Side-chain edits in a minibinder against a GNAT acetyltransferase

The starting design was a helical minibinder of 70 residues, modelled against an acetyltransferase (GNAT) family protein from Paracoccaceae. All structures and binding outcomes here were predicted by computation, and none was measured.

Target: MQTVEMQARTGLPNAMVVTLRDLEAGDVGWLVAQHGELYARAEGFDESFGPLVAGILETYQRERDPACERAWIAVEDGQRLGSIFCVRQDTETAKLRLFLLTPAARGKGLGLRLLQACMGYARETGYRRMVLWTHESHKAACALYARNGWRLVESNPVHSFGVDLVEQTWEVDL

Starting binder: METLEELYEEAEDAYRRGDPNAREALQRFQRRLFAEYRKTGNKESFYAYMVRLAEIYYASEFFRYRLRLL

Co-folded model of the target and the binder:
């Protein structure tokens, strides 16, 4: 009797519980704003990045196949903390996109949790591998990928979003 | 003060004409768009404008390439 209620009360308070939920229509504006603001501040990206993210989200919403594509939004007490997307590249390969953590998400293990949810979904859905694109400057993310079995397969110097970057392709066998 | 729609249209027109100030007009519009978003929290309007901006940038082959890759 009290043990069930005590476990609910002795578990993390709701304020400390992060839940992963599906994408909702109201999330897309937040995602564009967060990506635009975070990358402008951290990387010096120009004003073209926000619209690019919006284009990706518009395509996802219009063309998503719910049988093999999914997005997660991390939420704590109504506050959005992060995202990750699994989209189809081909019948055997899923692409990881729009992996974002806000500063408020730091220190919660949320990066690993989102990555594992995405990879688990891809594996259960039947994909044989995943790919992702990132920038060399995202060292914490790159370290996370490496610890979870991903390998760097290509590096490409580019000029994008008003800055010079080293774009990277990573892969993982599922 | 110009409305968001008026400022957007000015930026789009400048872009279509090849105005040397087109980039500055787009930047001005985006600064206003972000400012209004921060004040009102209107995510729907913000997103709708960002999609329209993507269509302007979509004319660029480089932008289309990035849209598919990322």
């Amino acid at each position: 009797m009290q043990t069930v209620e005590m476990q609910a009360r002795t578990g993390l308070p709701n304020a400390m519980v992060v839940t992963l939920r599906d994408l909702e229509a109201g999330d897309v504006g937040w995602l564009v704003a967060q990506h635009g603001e975070l990358y402008a501040r951290a990387e010096g990206f120009d004003e073209s990045f926000g619209p690019l993210v919006a284009g990706i989200l518009e395509t996802y919403q219009r063309e998503r196949d719910p049988a093999c594509e999914r997005a997660w939004i991390a939420v704590e007490d109504g506050q959005r903390l992060g995202s990750i997307f699994c989209v189809r590249q081909d019948t055997e390969t899923a692409k990881l996109r729009l992996f974002l953590l806000t500063p408020a998400a730091r220190g919660k293990g949320l990066g690993l949790r989102l990555l594992q949810a995405c990879m688990g979904y891809a594996r259960e859905t039947g994909y044989r591998r995943m790919v992702l694109w990132t920038h060399e400057s995202h060292k914490a993310a790159c370290a996370l990928y490496a610890r979870n079995g991903w390998r760097l397969v290509e590096s490409n110097p580019v000029h994008s979003f008003g800055v010079d970057l080293v774009e990277q392709t990573w892969e993982v066998d599922l | 003060m110009e409305t968001l729609e008026e400022l957007y249209e000015e930026a789009e027109d400048a872009y279509r004409r090849g105005d040397p100030n087109a980039r500055e007009a787009l930047q001005r519009f985006q600064r206003r768009l972000f400012a209004e978003y921060r004040k009102t929290g209107n995510k729907e309007s913000f997103y709708a404008y960002m999609v329209r901006l993507a269509e302007i940038y979509y004319a660029s082959e480089f932008f289309r390439y990035r849209l598919r890759l990322l």

The binder's second helix set Arg23, Gln27 and Gln30 against an acidic target loop at Asp46 and Glu47. Its third helix laid Phe46, Tyr47 and Met50 across two target helices, around Val32 and Pro51. Its fourth helix and tail covered the target's Leu52 and made backbone hydrogen bonds to a target strand at Lys95 and Arg97. Each mutant was compared with the reference, the best design up to that point, and edits always name binder residues.

The first mutant combined Arg38→Glu, Val51→Ala, Leu53→Phe and Phe62→Arg. The old residues had, in order, formed a salt bridge with the target's Glu37, touched Glu58, touched Pro51 and grazed His159. Owing to these edits, the predicted complex weakened greatly. No reliable binding arrangement emerged. Placing a glutamate opposite the target's Glu37 plausibly turned attraction into repulsion, though any of the edits could have contributed.

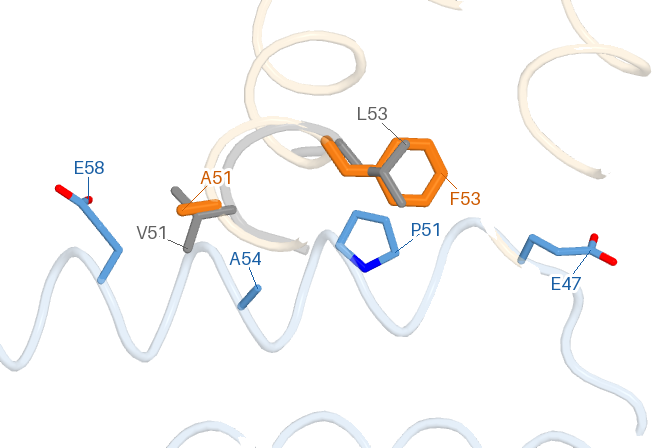
Leu53→Phe and Val51→Ala near the target's Pro51 and Glu58, with old side chains gray, new ones orange and target residues blue. The close-ups each come from a single predicted structure, whose polar contacts are dashed; the text goes by what most predictions agree on, which may be fewer bonds.

Next came Gln27→Asp, Gln30→Arg, Phe34→Trp and Phe46→Asn. Both glutamines had hydrogen-bonded to the target's Glu47, while Phe34 lay against its Ala33 and Glu37, and Phe46 against its Gly29, Val32 and Ala33. Benchmarked against the reference, this mutant ranked far lower for predicted binding. The binder shifted, Asp27 and Asn46 made no lasting contact, and Arg23 lost its salt bridges. An acid beside an acidic loop and a polar group on a nonpolar patch were both likely liabilities.

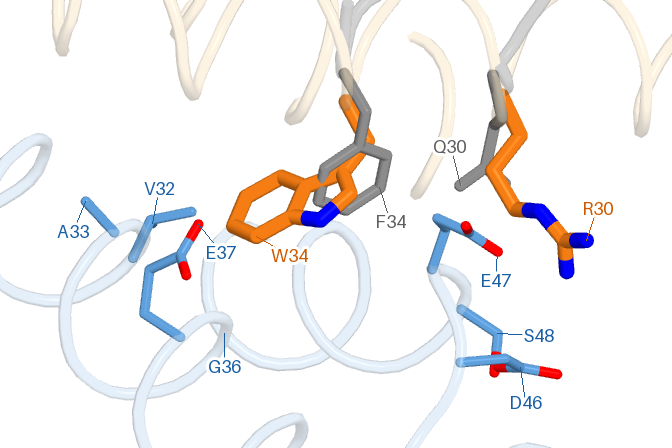
Phe34→Trp and Gln30→Arg near the target's Ala33, Glu37 and Glu47, with the old binder laid onto the new pose.

Leu70→Val shortened the terminal side chain, which had touched the target's Phe49, Leu52 and Phe161. Introducing it raised the predicted affinity, and this mutant became the reference. Val70 kept Leu52 and the backbone bond to Arg97, but exchanged the target's two phenylalanines for Ile56 and Trp133. It may have settled more comfortably into this hydrophobic pocket.

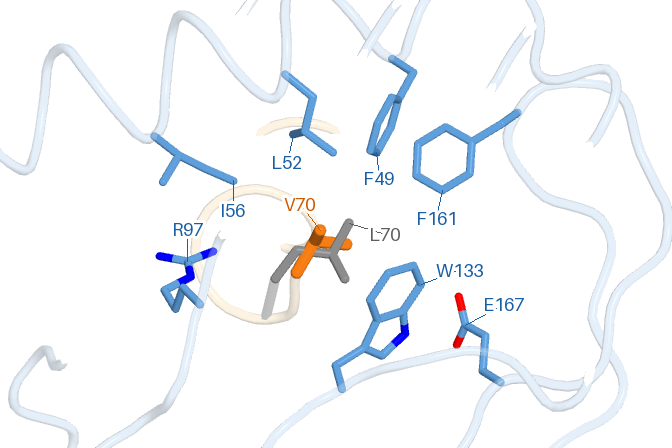
Leu70→Val among the target's Phe49, Leu52, Ile56, Trp133 and Phe161.

Gln30→Asn, Tyr37→Met, Tyr47→Val and Met50→Thr followed. Gln30 had bonded to the target's Glu47 backbone, Tyr37 had touched its Ala33, and Tyr47 and Met50 had covered its helical surface around Val32. Due to these edits, the modelled interaction was severely undermined. The binder could not be placed with confidence, perhaps because shorter side chains left the central surface uncovered.

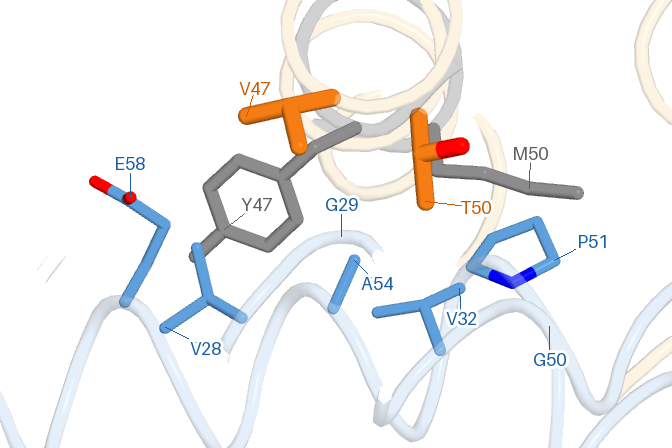
Tyr47→Val and Met50→Thr near the target's Val32, Pro51 and Glu58, with the mutant laid onto the earlier pose.

Another mutant carried Arg23→Lys, Lys43→Ser, Arg68→Glu and Val70→Phe. Arg23 had paired with the target's acidic loop, Lys43 had touched its Gly29 and Trp30 near the like-charged Arg80, Arg68 had bonded through its backbone to Lys95, and Val70 occupied the pocket. According to the structural model, the set increased binding, and all four edits entered the reference. Lys23 kept the salt bridges, Glu68 kept the backbone bond, and Phe70 added the target's Phe49 to valine's contacts. Fuller packing and removal of the repulsive charge at 43 may both have helped, but neither was tested alone.

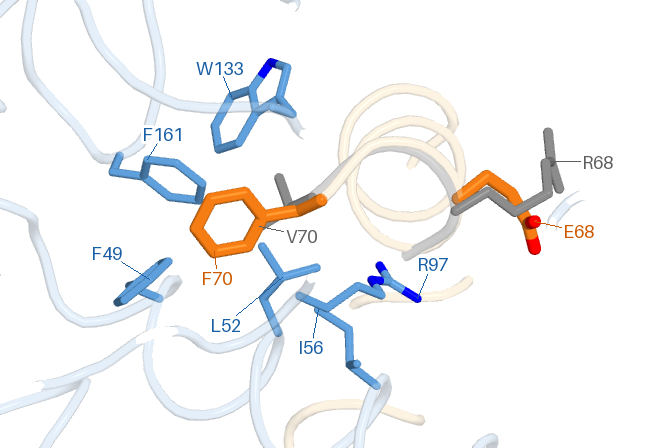
Val70→Phe and Arg68→Glu near the target's Phe49, Ile56, Arg97 and Trp133.

Phe34→Leu, Tyr47→Phe, Leu69→Arg and Phe70→Leu came next. Phe34 had touched the target's Ala33 and Glu37, Tyr47 had hydrogen-bonded to its Glu58 and Gln61, and Leu69 and Phe70 had both met its Trp133. Seemingly, predicted affinity was about the same, so the reference stood. Phe47 lost the hydrogen bonds and both new leucines touched less, while Arg69 formed a salt bridge with the target's Glu167. Gains and losses may have cancelled.

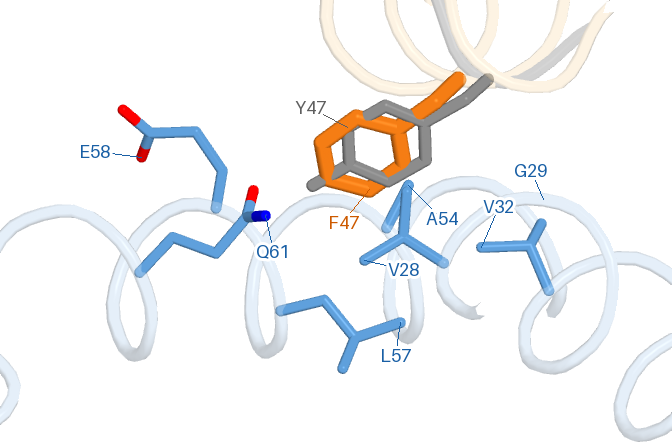
Tyr47→Phe near the target's Val28, Val32, Glu58 and Gln61.

Leu69→Arg was then made alone, at the residue resting on the target's Trp133. With this edit, the predicted complex stayed about as strong as before. Arg69 also lay against Trp133, this time without a salt bridge, and its long aliphatic stem probably stood in for leucine.

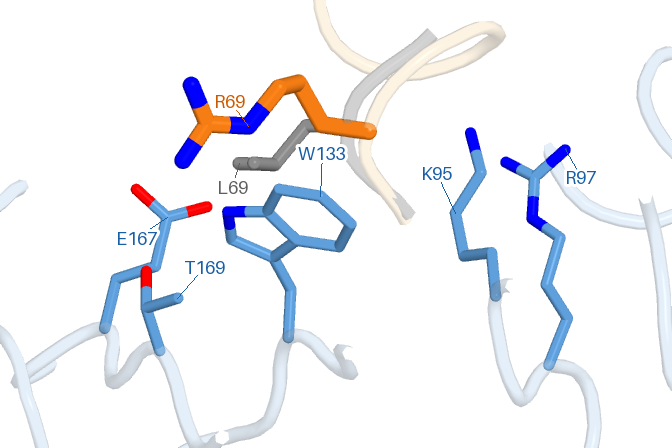
Leu69→Arg near the target's Trp133, Glu167 and Thr169.

Ala54→Ser added a hydroxyl to a binder residue touching the target's Pro51. Benchmarked against the reference, the mutant ranked about equally for predicted binding. Ser54 kept that contact, presumably being small enough for the same space.

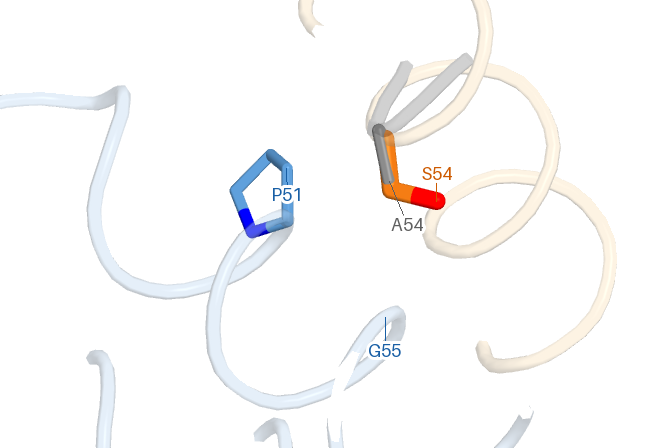
Ala54→Ser beside the target's Pro51 and Gly55.

Phe46→His, Tyr47→His, Arg66→Asn and Leu69→Tyr were made together. The two aromatics had covered the target's Val32 region, Arg66 had bonded to its Ser160 and Glu167, and Leu69 had touched its Trp133. Introducing these edits sharply lowered the predicted affinity. His47 no longer reached the target's Ala54, Leu57 or Glu58, Asn66 lost the polar bonds, and Tyr69 made only glancing contact. The smaller, more polar histidine rings probably suited the nonpolar center poorly.

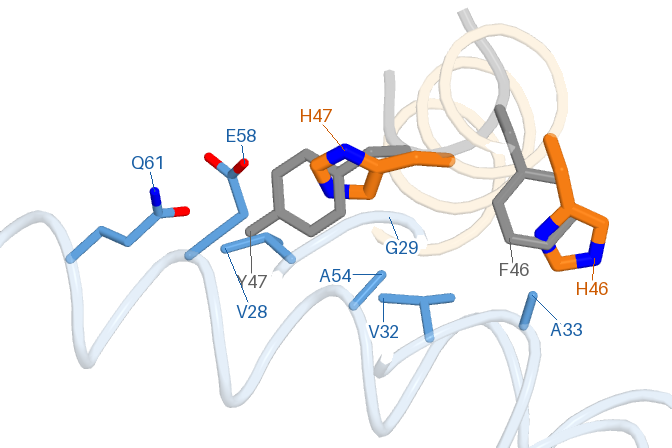
Tyr47→His and Phe46→His near the target's Val28, Val32, Ala33 and Glu58.

The next set was Tyr37→Arg, Phe46→Leu, Val51→His and Tyr57→His. The old residues had touched, in order, the target's Ala33, the patch around Val32, Glu58, and Ser48 with Pro51. Due to these edits, the predicted interaction was badly undermined. No dependable complex was modelled, so the cause stayed uncertain, though replacing several broad aromatic rings at once may have cost too much packing.

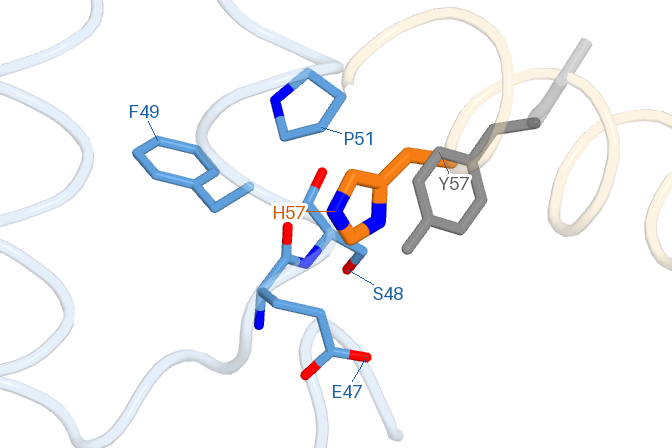
Tyr57→His near the target's Ser48 and Pro51, with the mutant laid onto the earlier pose.

Phe34→Leu, Phe46→Tyr, Glu68→Lys and Leu69→Arg altered residues that had met the target's Ala33 and Glu37, Val32 patch, Lys95 backbone bond and Trp133, respectively. According to the structural model, binding was essentially unaffected. Tyr46 kept phenylalanine's contacts, and Arg69 added a hydrogen bond to the target's Thr169. The charge reversal at 68 was probably tolerated because that residue bonded through its backbone.

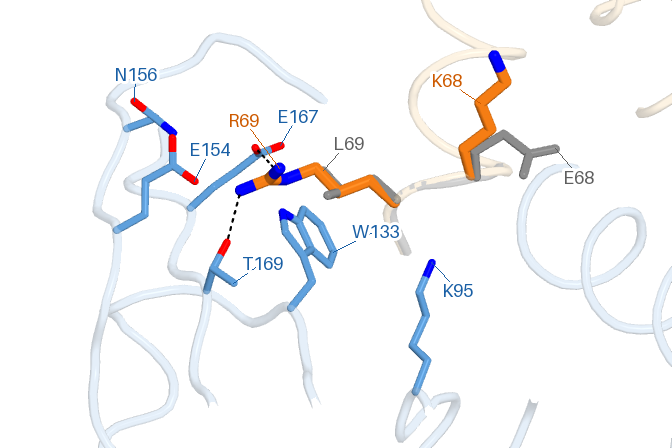
Leu69→Arg and Glu68→Lys near the target's Lys95, Trp133 and Thr169.

Tyr47→Phe, on its own, removed the hydroxyl from a residue that had hydrogen-bonded to the target's Glu58 and Gln61. The mutant's predicted affinity appeared to match that of the reference. Phe47 still covered the target's Val28, Val32, Ala54, Leu57 and Glu58, suggesting that the ring mattered more than its hydrogen bonds.

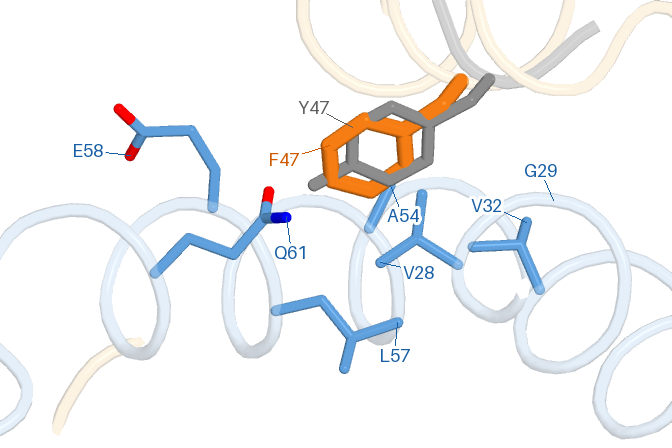
Tyr47→Phe beside the target's Val32, Leu57, Glu58 and Gln61.

Phe34→Leu, Arg38→Lys, Tyr47→Phe and Leu69→Arg were then combined. Phe34 and Arg38 had both met the target's Glu37, Tyr47 had spanned its two helices, and Leu69 had touched its Trp133. Under these edits, the predicted complex held much as before. Lys38 kept the salt bridge, so either positive side chain seemed adequate, and Arg69 traded the target's Trp133 for a bond to Thr169.

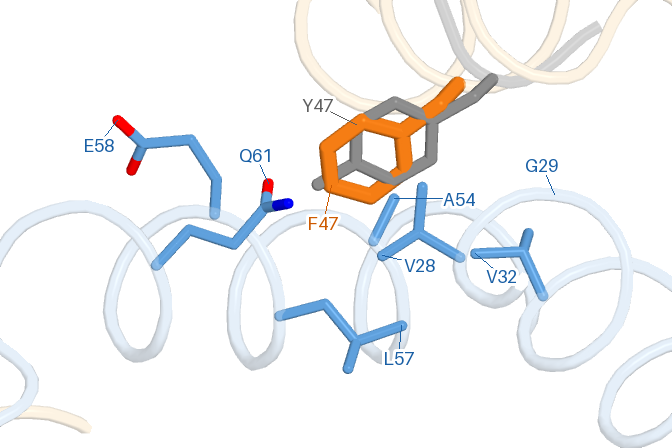
Tyr47→Phe near the target's Val28, Ala54, Leu57 and Glu58.

Asp19→Leu changed a binder loop residue with no persistent target contact. Set against the reference, it ranked about equally for predicted binding. Leu19 also stayed clear of the target, which likely explained the indifference.

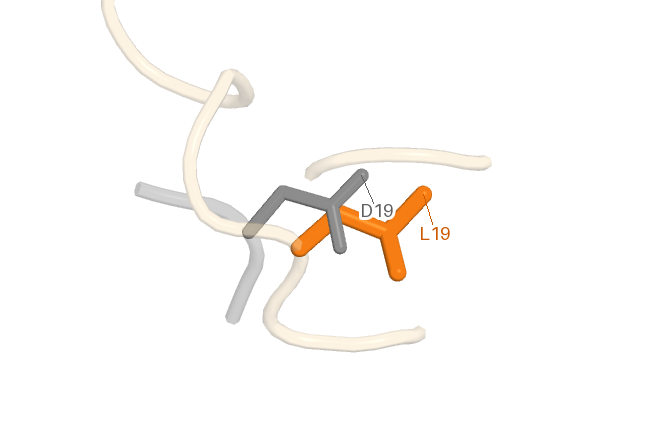
Asp19→Leu, with no target residue near enough to be drawn.

Arg66→Asn replaced a residue that had touched the target's Leu52 and bonded to its Ser160 and Glu167. Introducing it left the predicted affinity about unchanged. Asn66 retained only Leu52, so those polar bonds apparently added little, and this edit alone was unlikely to explain the loss in the earlier mutant that carried it.

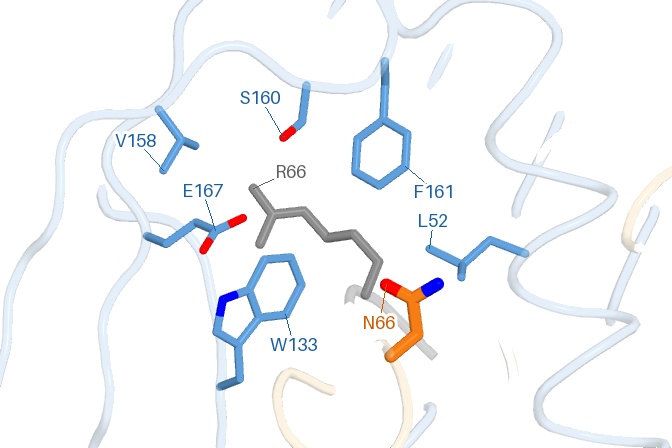
Arg66→Asn near the target's Leu52, Ser160 and Glu167.

Tyr47→Phe, Ala54→Ser, Phe62→Lys and Leu69→Arg were also combined. The old residues had contacted, in order, the target's two helices, Pro51, Ser160 and Trp133. Due to these edits, the predicted interaction was reinforced, and all four were carried forward. Lys62 hydrogen-bonded to the backbone of the target's His159, while the other three kept most of their packing. Those three had each been neutral alone, making Lys62 a plausible contributor, but it was never isolated and the edits may have acted jointly.

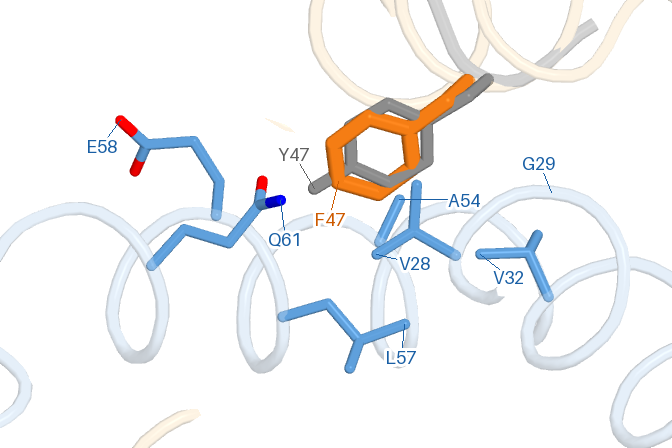
Tyr47→Phe among the target's Val28, Val32, Ala54, Leu57 and Glu58.

This last mutant was the best overall, with a confidently modelled interface and far stronger predicted binding than the start. It differed by Arg23→Lys, Lys43→Ser, Tyr47→Phe, Ala54→Ser, Phe62→Lys, Arg68→Glu, Leu69→Arg and Leu70→Phe.

Final binder: METLEELYEEAEDAYRRGDPNAKEALQRFQRRLFAEYRKTGNSESFFAYMVRLSEIYYASEKFRYRLERF

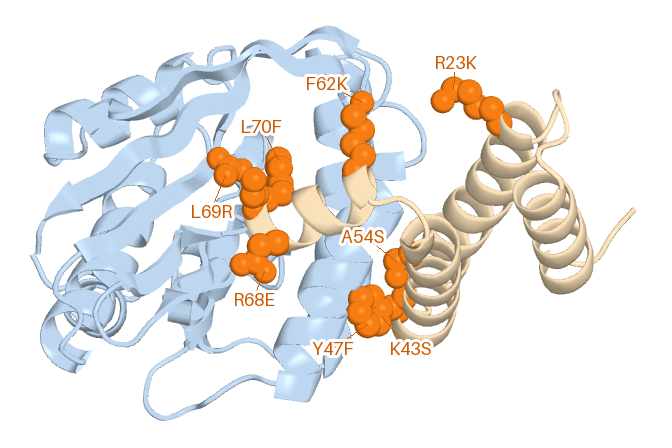
The whole final complex, with the target pale blue, the binder pale orange and side chains that differ from the start as orange spheres.

For this target, the predictions favored phenylalanine or tyrosine at binder positions 46 and 47, over the nonpolar surface around the target's Val32, supported by the binder's Tyr37, Met50 and Tyr57. They favored positive side chains at 23 and 38, facing the target's Asp46, Glu47 and Glu37, and glutamines at 27 and 30. Position 70 suited a hydrophobic residue reaching the target's Leu52 and Ile56, with its backbone bonded to Arg97. Serine at 43 and lysine at 62 accompanied gains, while positions 19, 66, 68 and 69 tolerated quite different side chains. The changes to avoid appeared to be acids facing the target's acidic residues and smaller or more polar replacements for the central aromatics, although both warnings came from mutants with several edits.